Side-chain substitutions in a minibinder against nitrous oxide reductase

The target was nitrous oxide reductase from Bacteroidota.

Target sequence: MKCASIIALCLSIISCQGNKSPRTLTPGTDSCHYCQMTIIDERFTTQLVTEKGKHFIFDDIHCMNAFVQETDNSSLEIAAVYLSDFANPGQYIKPDSAFFLKGDNLRSPMGGNTGTFSNKNSMLETQAILGGESVAFETLFYPSP

Starting binder sequence: MQELINKVRDLRNQVKDEELRKKLLEAEETMKEYEEKIKNASEEKKQQVKNFEKRQLKRAKKLKKLLEKGSPKLSIRVEDFVHTIKGWLRRAF

This is the structural model for those sequences.
């Protein structure tokens, strides 16, 4: 009786926590929640998940930043941010585990021109080809305040 | 697009910083450059422009509040706002 009650409680807690993972995107079908254009290049996509479990999808970090600065979204309670791995598109990375390369030759859809990488060597390989500079996440995304 | 042009011009007339005024003028000129393309666009594209304009009008209201408060954030927020308008129009057309 008590062991069964503990298991049921644990299952309830897990169920309440399970909706904050990154969503699988379908390029050519999904649209950016800010600019409303179809997502084609998943090398640059980002996702924002609220404390209530709502997912917002963007084709560029610039659009994600603009979204949170809009008046209606300024009170948004952000639970997580995910950024697509430039080298493995559709594999999402948390900002604290990511490396960021910014430069004009990245040519992202809305001019954020930022690649996100799961490891430093991958970033450095891309930098050797495209140029750019390593930057901190806080220079790319600054939700109020 | 004319409502947004008017709002941006109003904001530019209230901003004292010359560099921010120049940035806001760039957004106004860019929107005017695209007026004919918007007029000739498909109904789907015109609806996208309408939705975009509605969002930017909301941002302009927030910028006006930052200006009235003398917020130190005004400069970066105006630059982001101008970047969004110019970037979106270039990508849409």
């Amino acid at each position: 009786m008590k062991c069964a009650s503990i298991i049921a409680l644990c299952l309830s807690i897990i169920s309440c926590q399970g909706n904050k993972s990154p969503r699988t995107l379908t390029p050519g079908t999904d649209s950016c929640h800010y600019c409303q254009m179809t997502i084609i290049d998943e090398r640059f996509t980002t996702q924002l998940v609220t404390e209530k479990g709502k997912h917002f999808i963007f084709d560029d970090i610039h659009c994600m930043n603009a979204f949170v600065q809009e008046t209606d979204n300024s009170s948004l309670e952000i639970a997580a941010v995910y950024l697509s791995d430039f080298a493995n598109p559709g594999q999402y990375i948390k900002p604290d585990s990511a490396f960021f390369l910014k430069g004009d030759n990245l040519r992202s859809p809305m001019g954020g021109n930022t690649g996100t990488f799961s490891n430093k060597n991958s970033m450095l390989e891309t930098q050797a080809i495209l140029g750019g500079e390593s930057v901190a996440f806080e220079t790319l995304f600054y939700p109020s305040p | 697009m004319q409502e947004l042009i008017n709002k941006v011009r109003d904001l530019r007339n209230q901003v004292k910083d010359e560099e921010l005024r120049k940035k806001l003028l760039e957004a106004e000129e860019t929107m005017k450059e695209y007026e004919e393309k918007i007029k000739n666009a498909s109904e789907e594209k015109k609806q996208q422009v309408k939705n975009f304009e509605k969002r930017q009008l909301k941002r302009a209201k927030k910028l006006k509040k930052l200006l009235e408060k003398g917020s130190p954030k005004l400069s970066i927020r105006v630059e982001d706002f101008v970047h969004t308008i110019k970037g979106w129009l270039r990508r849409a057309f």

All structures and binding effects described here were predicted by computation, and none was measured experimentally.

1. T84V replaced a threonine in binder helix 4 that hydrogen-bonded to target H62. Predicted affinity weakened, and the starting design remained the parent sequence. Valine rested against target Y34 and M110, but the bond to H62 disappeared and several helix 3 contacts rearranged. Since the two side chains are similar in size, the missing hydroxyl was the likely cause.

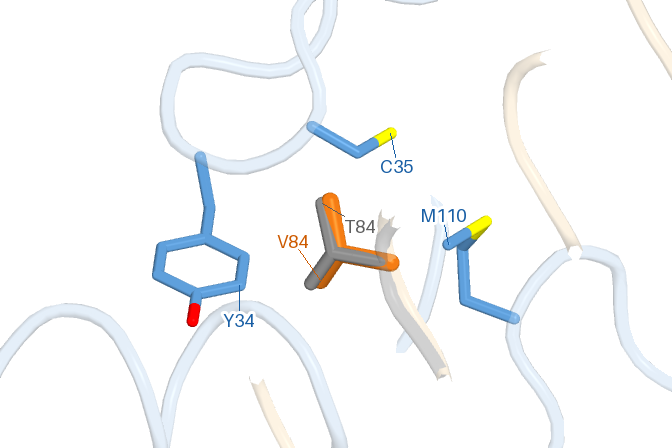
T84V beside target Y34, C35 and M110, with the old binder overlaid on the new pose, the old side chain gray, the new one orange and target residues blue. Throughout, dashed lines are the polar contacts of just the one model drawn; the text follows the consensus of the predictions, so the two can differ.

2. R55Y replaced a helix 3 arginine that lay against target Y34 and formed a salt bridge with target E70. The mutant looked like a large step backward in the model and was discarded. It could not be placed reliably on the target, so no contacts explained the result. A rigid, neutral ring may have been a poor substitute for a flexible cation.

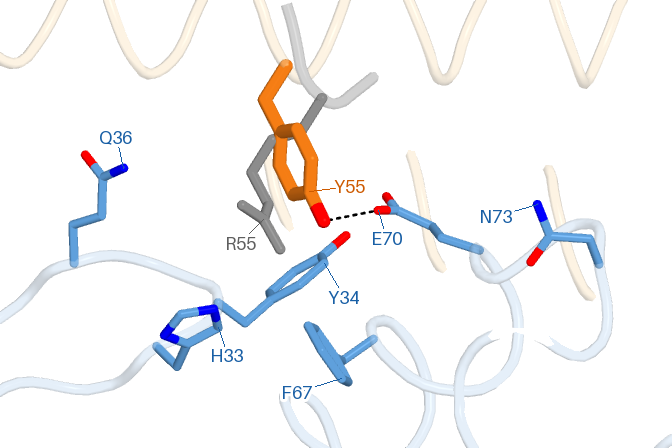
R55Y with target Y34, Q36 and E70.

3. I76V shortened a helix 4 isoleucine that touched target Y142. Computed affinity was on par with that of the parent sequence, which was retained. Valine still reached Y142, suggesting that the extra carbon of isoleucine contributed little.

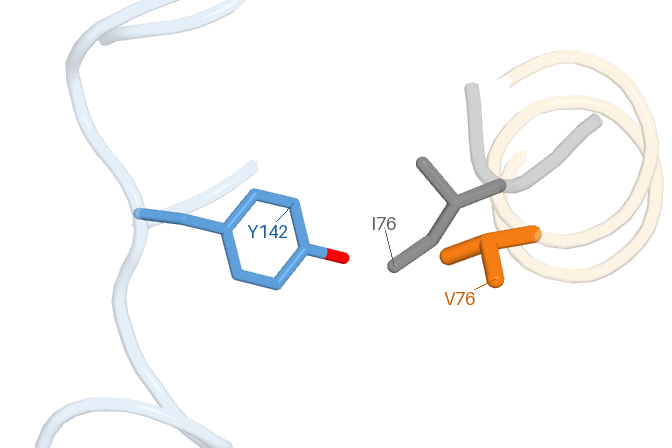
I76V beside target Y142.

4. K58R and K62A altered two helix 3 lysines, the first salt-bridged to target D72 and the second hydrogen-bonded to the backbone of target Q69. Engagement was predicted to be preserved, and neither substitution was adopted. R58 only grazed target E70 and A62 made no lasting contact, while binder H83 gained a hydrogen bond to the backbone of target G111. The lysine interactions were perhaps of little value, or their loss was offset.

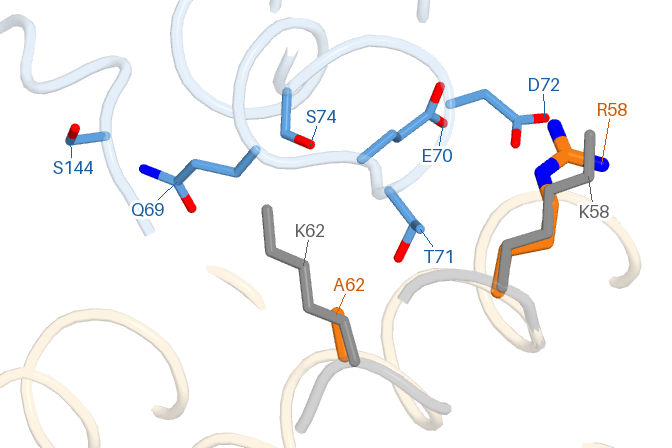
K58R and K62A with target Q69, E70 and D72.

5. G87A added a methyl group in helix 4, where glycine had scarcely reached target M110. The binder ended up with better predicted binding, and this mutant became the parent sequence. Alanine packed against M110, probably filling a small gap while also favoring the helix. Elsewhere, binder K58 met target E70, and target Q69 gained a hydrogen bond from binder D80 while losing that from binder K62.

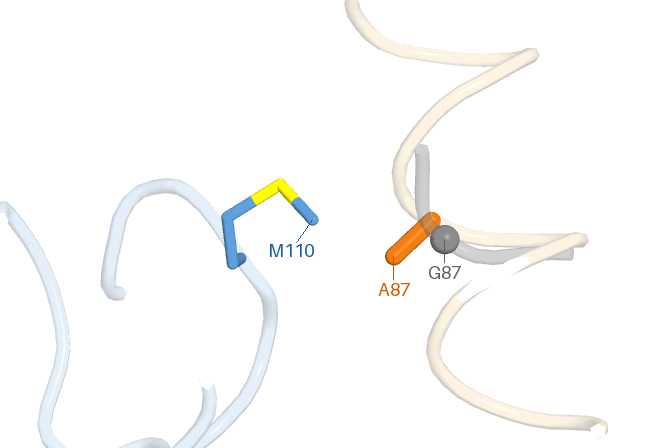
G87A beside target M110.

6. K62R replaced a binder lysine that now lay against target E70 and bonded to its backbone. The substitution left predicted affinity essentially unchanged and was not kept. Arginine hydrogen-bonded to target T71 and the Q69 backbone, while binder D80 lost its bond to Q69 and binder K58 returned to target D72. One set of polar contacts had apparently been traded for another of similar worth.

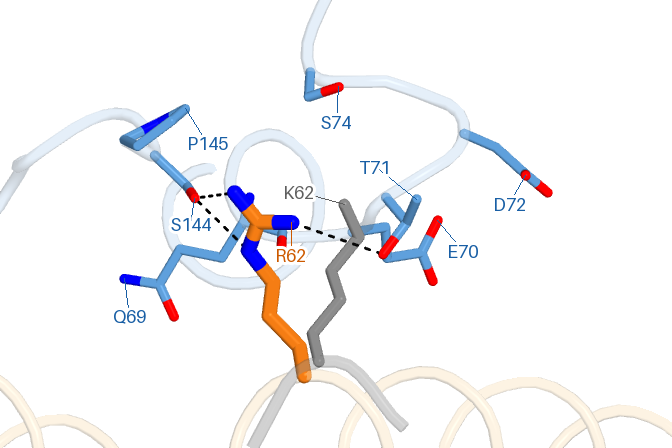
K62R with target Q69, E70 and T71.

7. A87K and R91T were made together in helix 4. A87 had touched target M110, while R91 had lain along target M37 and P109, bonded to the T38 backbone and formed a salt bridge with D59. The mutant looked like a severe setback in the prediction and was dropped. No dependable bound arrangement emerged. Crowding by lysine and loss of the arginine's reach were both plausible causes, but could not be separated.

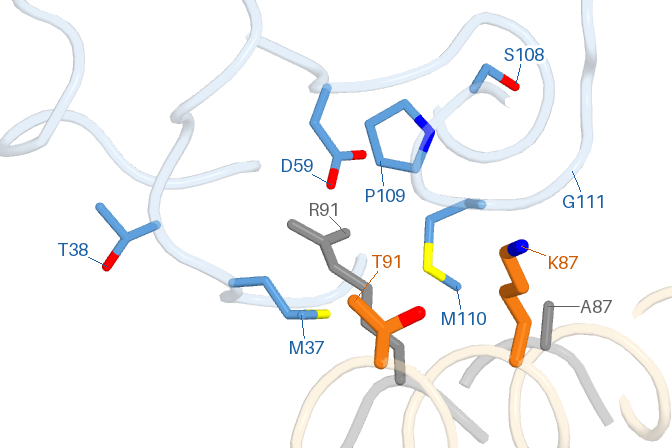
A87K and R91T with target M37, T38, D59, P109 and M110.

8. A87N and R91Y replaced the same binder residues, the alanine against target M110 and the arginine paired with target D59. Computed affinity fell far below that of the parent sequence, which stayed in place. N87 still touched M110, and Y91 covered target M37, P109 and M110, but the links to target D59 and T38 were gone. Their loss, a polar amide beside methionine or the bulk of the ring could each have contributed.

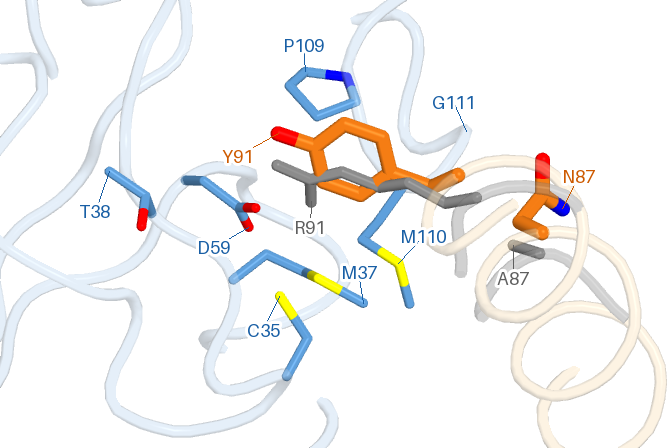
A87N and R91Y with target M37, D59, P109 and M110.

9. Q56M and A92L replaced a helix 3 glutamine that hydrogen-bonded to target Y34 and a helix 4 alanine that brushed target M37. Engagement was predicted to be impaired, and the pair was set aside. Leucine packed against M37, whereas methionine hardly reached Y34. The added nonpolar contact may have failed to repay the lost hydrogen bond, although neither substitution was examined alone.

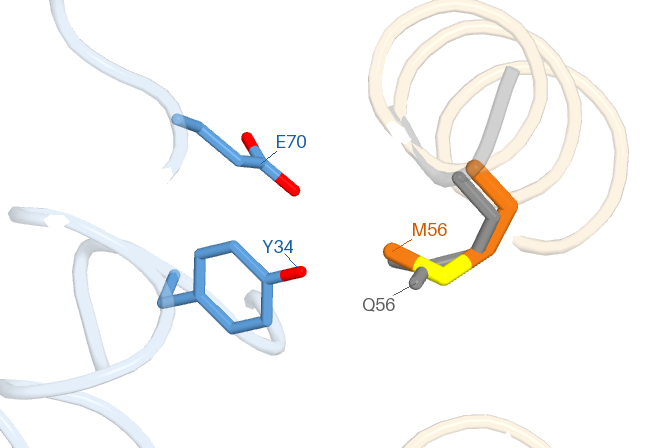
Q56M with target Y34 and E70.

10. K62F and E79S replaced the helix 3 lysine that contacted target E70 and a helix 4 glutamate with no persistent target partner. Modelled binding came out stronger, and both substitutions entered the parent sequence. Neither new residue held a contact with the target. Binder R77 gained a hydrogen bond to target Q69 as binder D80 lost its own, and binder K58 left E70. These changes did not clearly explain the gain.

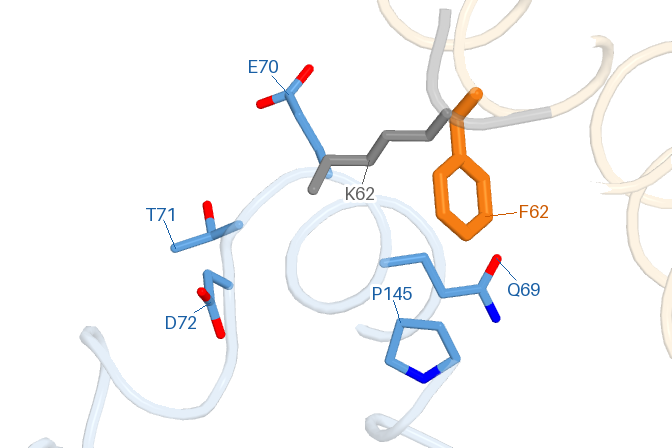
K62F with target Q69, E70 and T71.

11. D80L replaced a helix 4 aspartate that hydrogen-bonded to target Y142. The substitution improved predicted affinity and was carried forward. Leucine settled against target H62, A66 and Q69, and the binder shifted on the target. Its R55 moved from target H33 and Y34 to C35 and Q36, while its R59 gained packing against Y34. This patch probably accommodated a hydrocarbon more readily than a carboxylate, which is costly to remove from water.

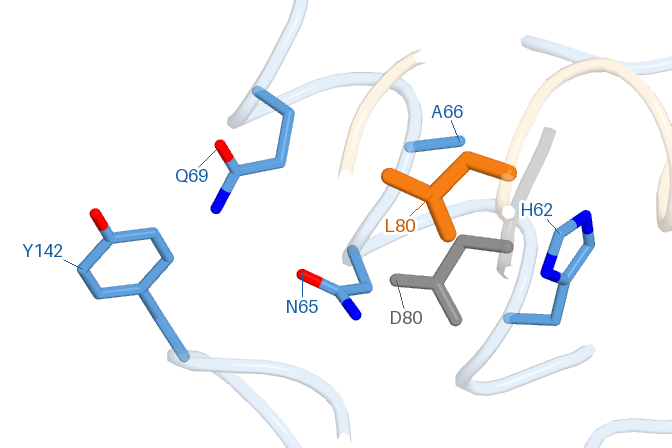
D80L with target H62, A66, Q69 and Y142.

12. R55K replaced the binder arginine that now touched target Q36 and bonded to the C35 backbone. The mutant looked about even in the model, and arginine was retained. Lysine kept the Q36 contact without the hydrogen bond. Together with the tyrosine result, obtained before the binder shifted, this suggested that flexibility or positive charge mattered more than that particular bond.

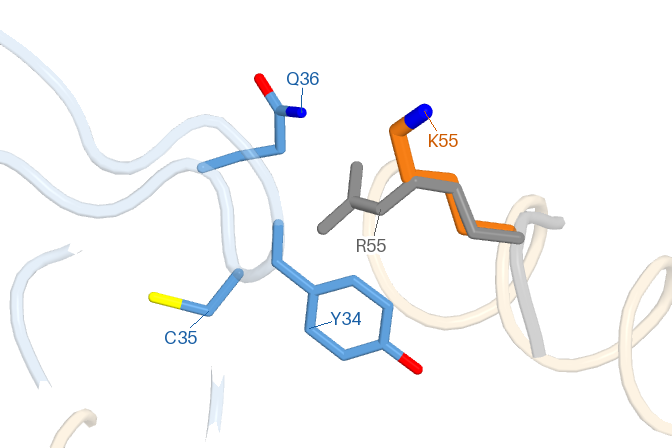
R55K with target Y34, C35 and Q36.

13. R91Q removed the charge of the binder arginine that contacted target M37, T38, D59 and P109. Computed affinity was level with that of the parent sequence, and the substitution was not adopted. Glutamine preserved the packing against M37 and P109 while giving up the salt bridge and backbone bond. Those polar links thus appeared dispensable here, hinting that the earlier double mutants had suffered from their larger residues at 87 or from side-chain shape at 91.

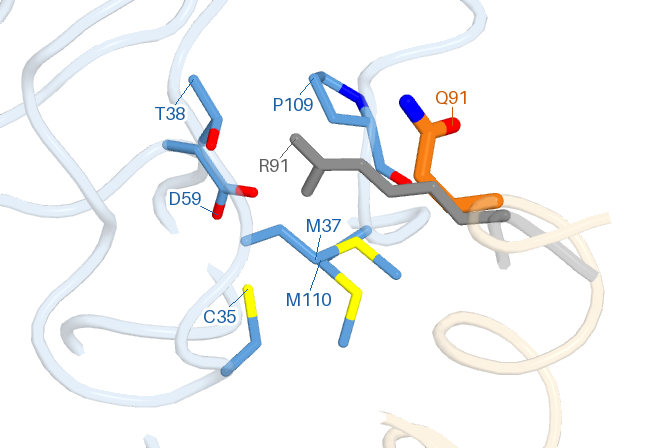
R91Q with target M37, T38, D59 and P109.

14. I76T and W88F altered two helix 4 residues. Isoleucine had rested on target Y142 and P143, while tryptophan had packed against target M37 and M110 and bonded to the C35 backbone. Engagement was predicted to be greatly impaired, and both were rejected. Threonine merely skimmed target Q69, and phenylalanine, which is smaller than tryptophan and lacks its ring NH, kept only M37. Losses at either end of the helix could have been responsible.

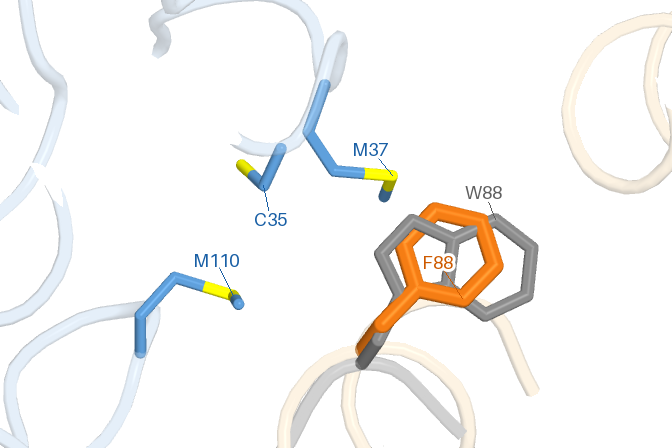
W88F with target C35, M37 and M110.

15. R59Y replaced a helix 3 arginine that lay against target Y34 and E70, hydrogen-bonding to the former and forming a salt bridge with the latter. Predicted binding ended up far worse, and arginine stayed. Tyrosine retained only packing against E70. The neutral ring presumably could not link the two target residues as the long, charged side chain had.

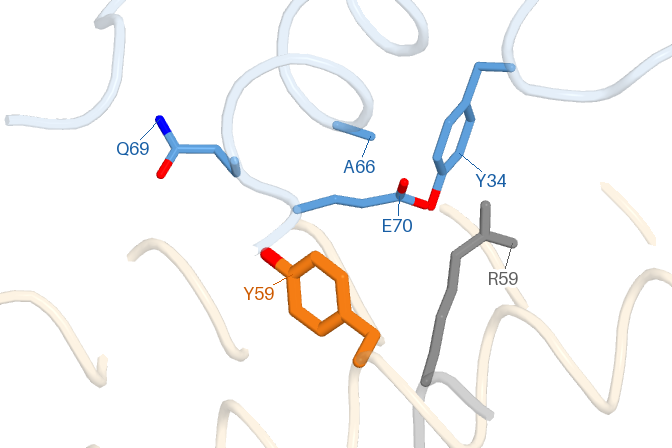
R59Y with target Y34, A66 and E70.

16. T84I replaced the binder threonine that now touched target Y34 as well as bonding to target H62. The substitution weakened predicted affinity and was not kept. Isoleucine maintained the Y34 contact but could not bond to H62, and binder R59 lost its hydrogen bond to Y34. As with valine, the result pointed to a role for the hydroxyl.

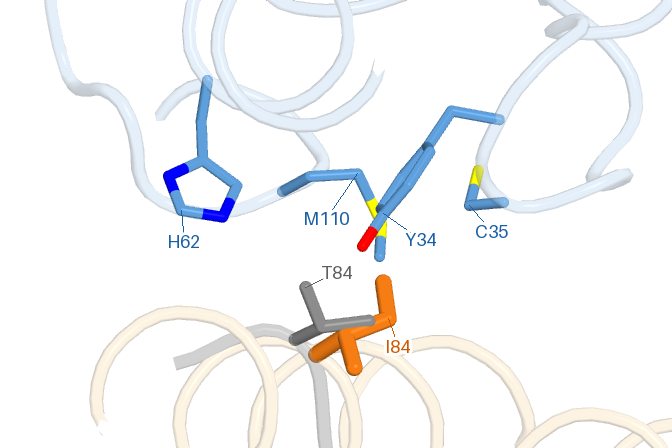
T84I with target Y34, H62 and M110.

The best design carried G87A, K62F, E79S and D80L. It was predicted to bind far better than the starting design, with a confidently modelled interface.

Final binder sequence: MQELINKVRDLRNQVKDEELRKKLLEAEETMKEYEEKIKNASEEKKQQVKNFEKRQLKRAKFLKKLLEKGSPKLSIRVSLFVHTIKAWLRRAF

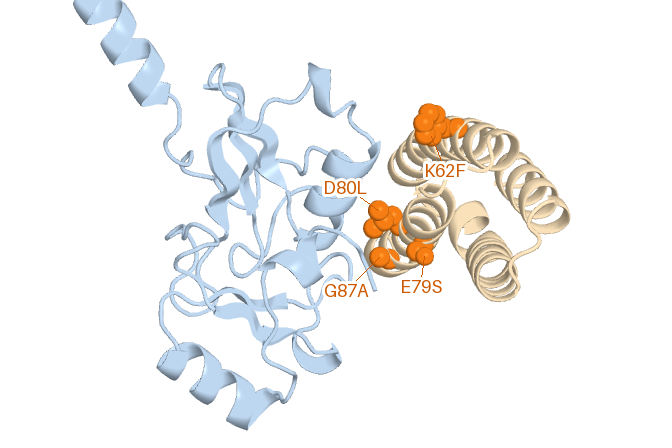
The final complex, with the target pale blue, the binder pale orange and side chains that differ from the start shown as orange spheres.

The predictions favored an interface carried mainly by binder helix 4. Leucine suited position 80, against target H62, A66 and Q69, and a small alanine suited position 87, against target M110. Between them, threonine at 84 supplied a hydroxyl for target H62. Position 76 accepted isoleucine or valine beside target Y142, and position 91 accepted arginine or glutamine along target M37 and P109. Binder W88 spanned target M37 and M110 but was never varied alone, and binder R77 and H83 made contacts whose value went untested.

On helix 3, the predictions favored arginine at 59, linking target Y34 and E70, and arginine or lysine at 55, whereas positions 58 and 62 were tolerant. They disfavored tyrosine at 55 or 59 and nonpolar replacements at 84. They also argued against larger polar residues at 87 combined with threonine or tyrosine at 91, and against the pairs I76T with W88F and Q56M with A92L.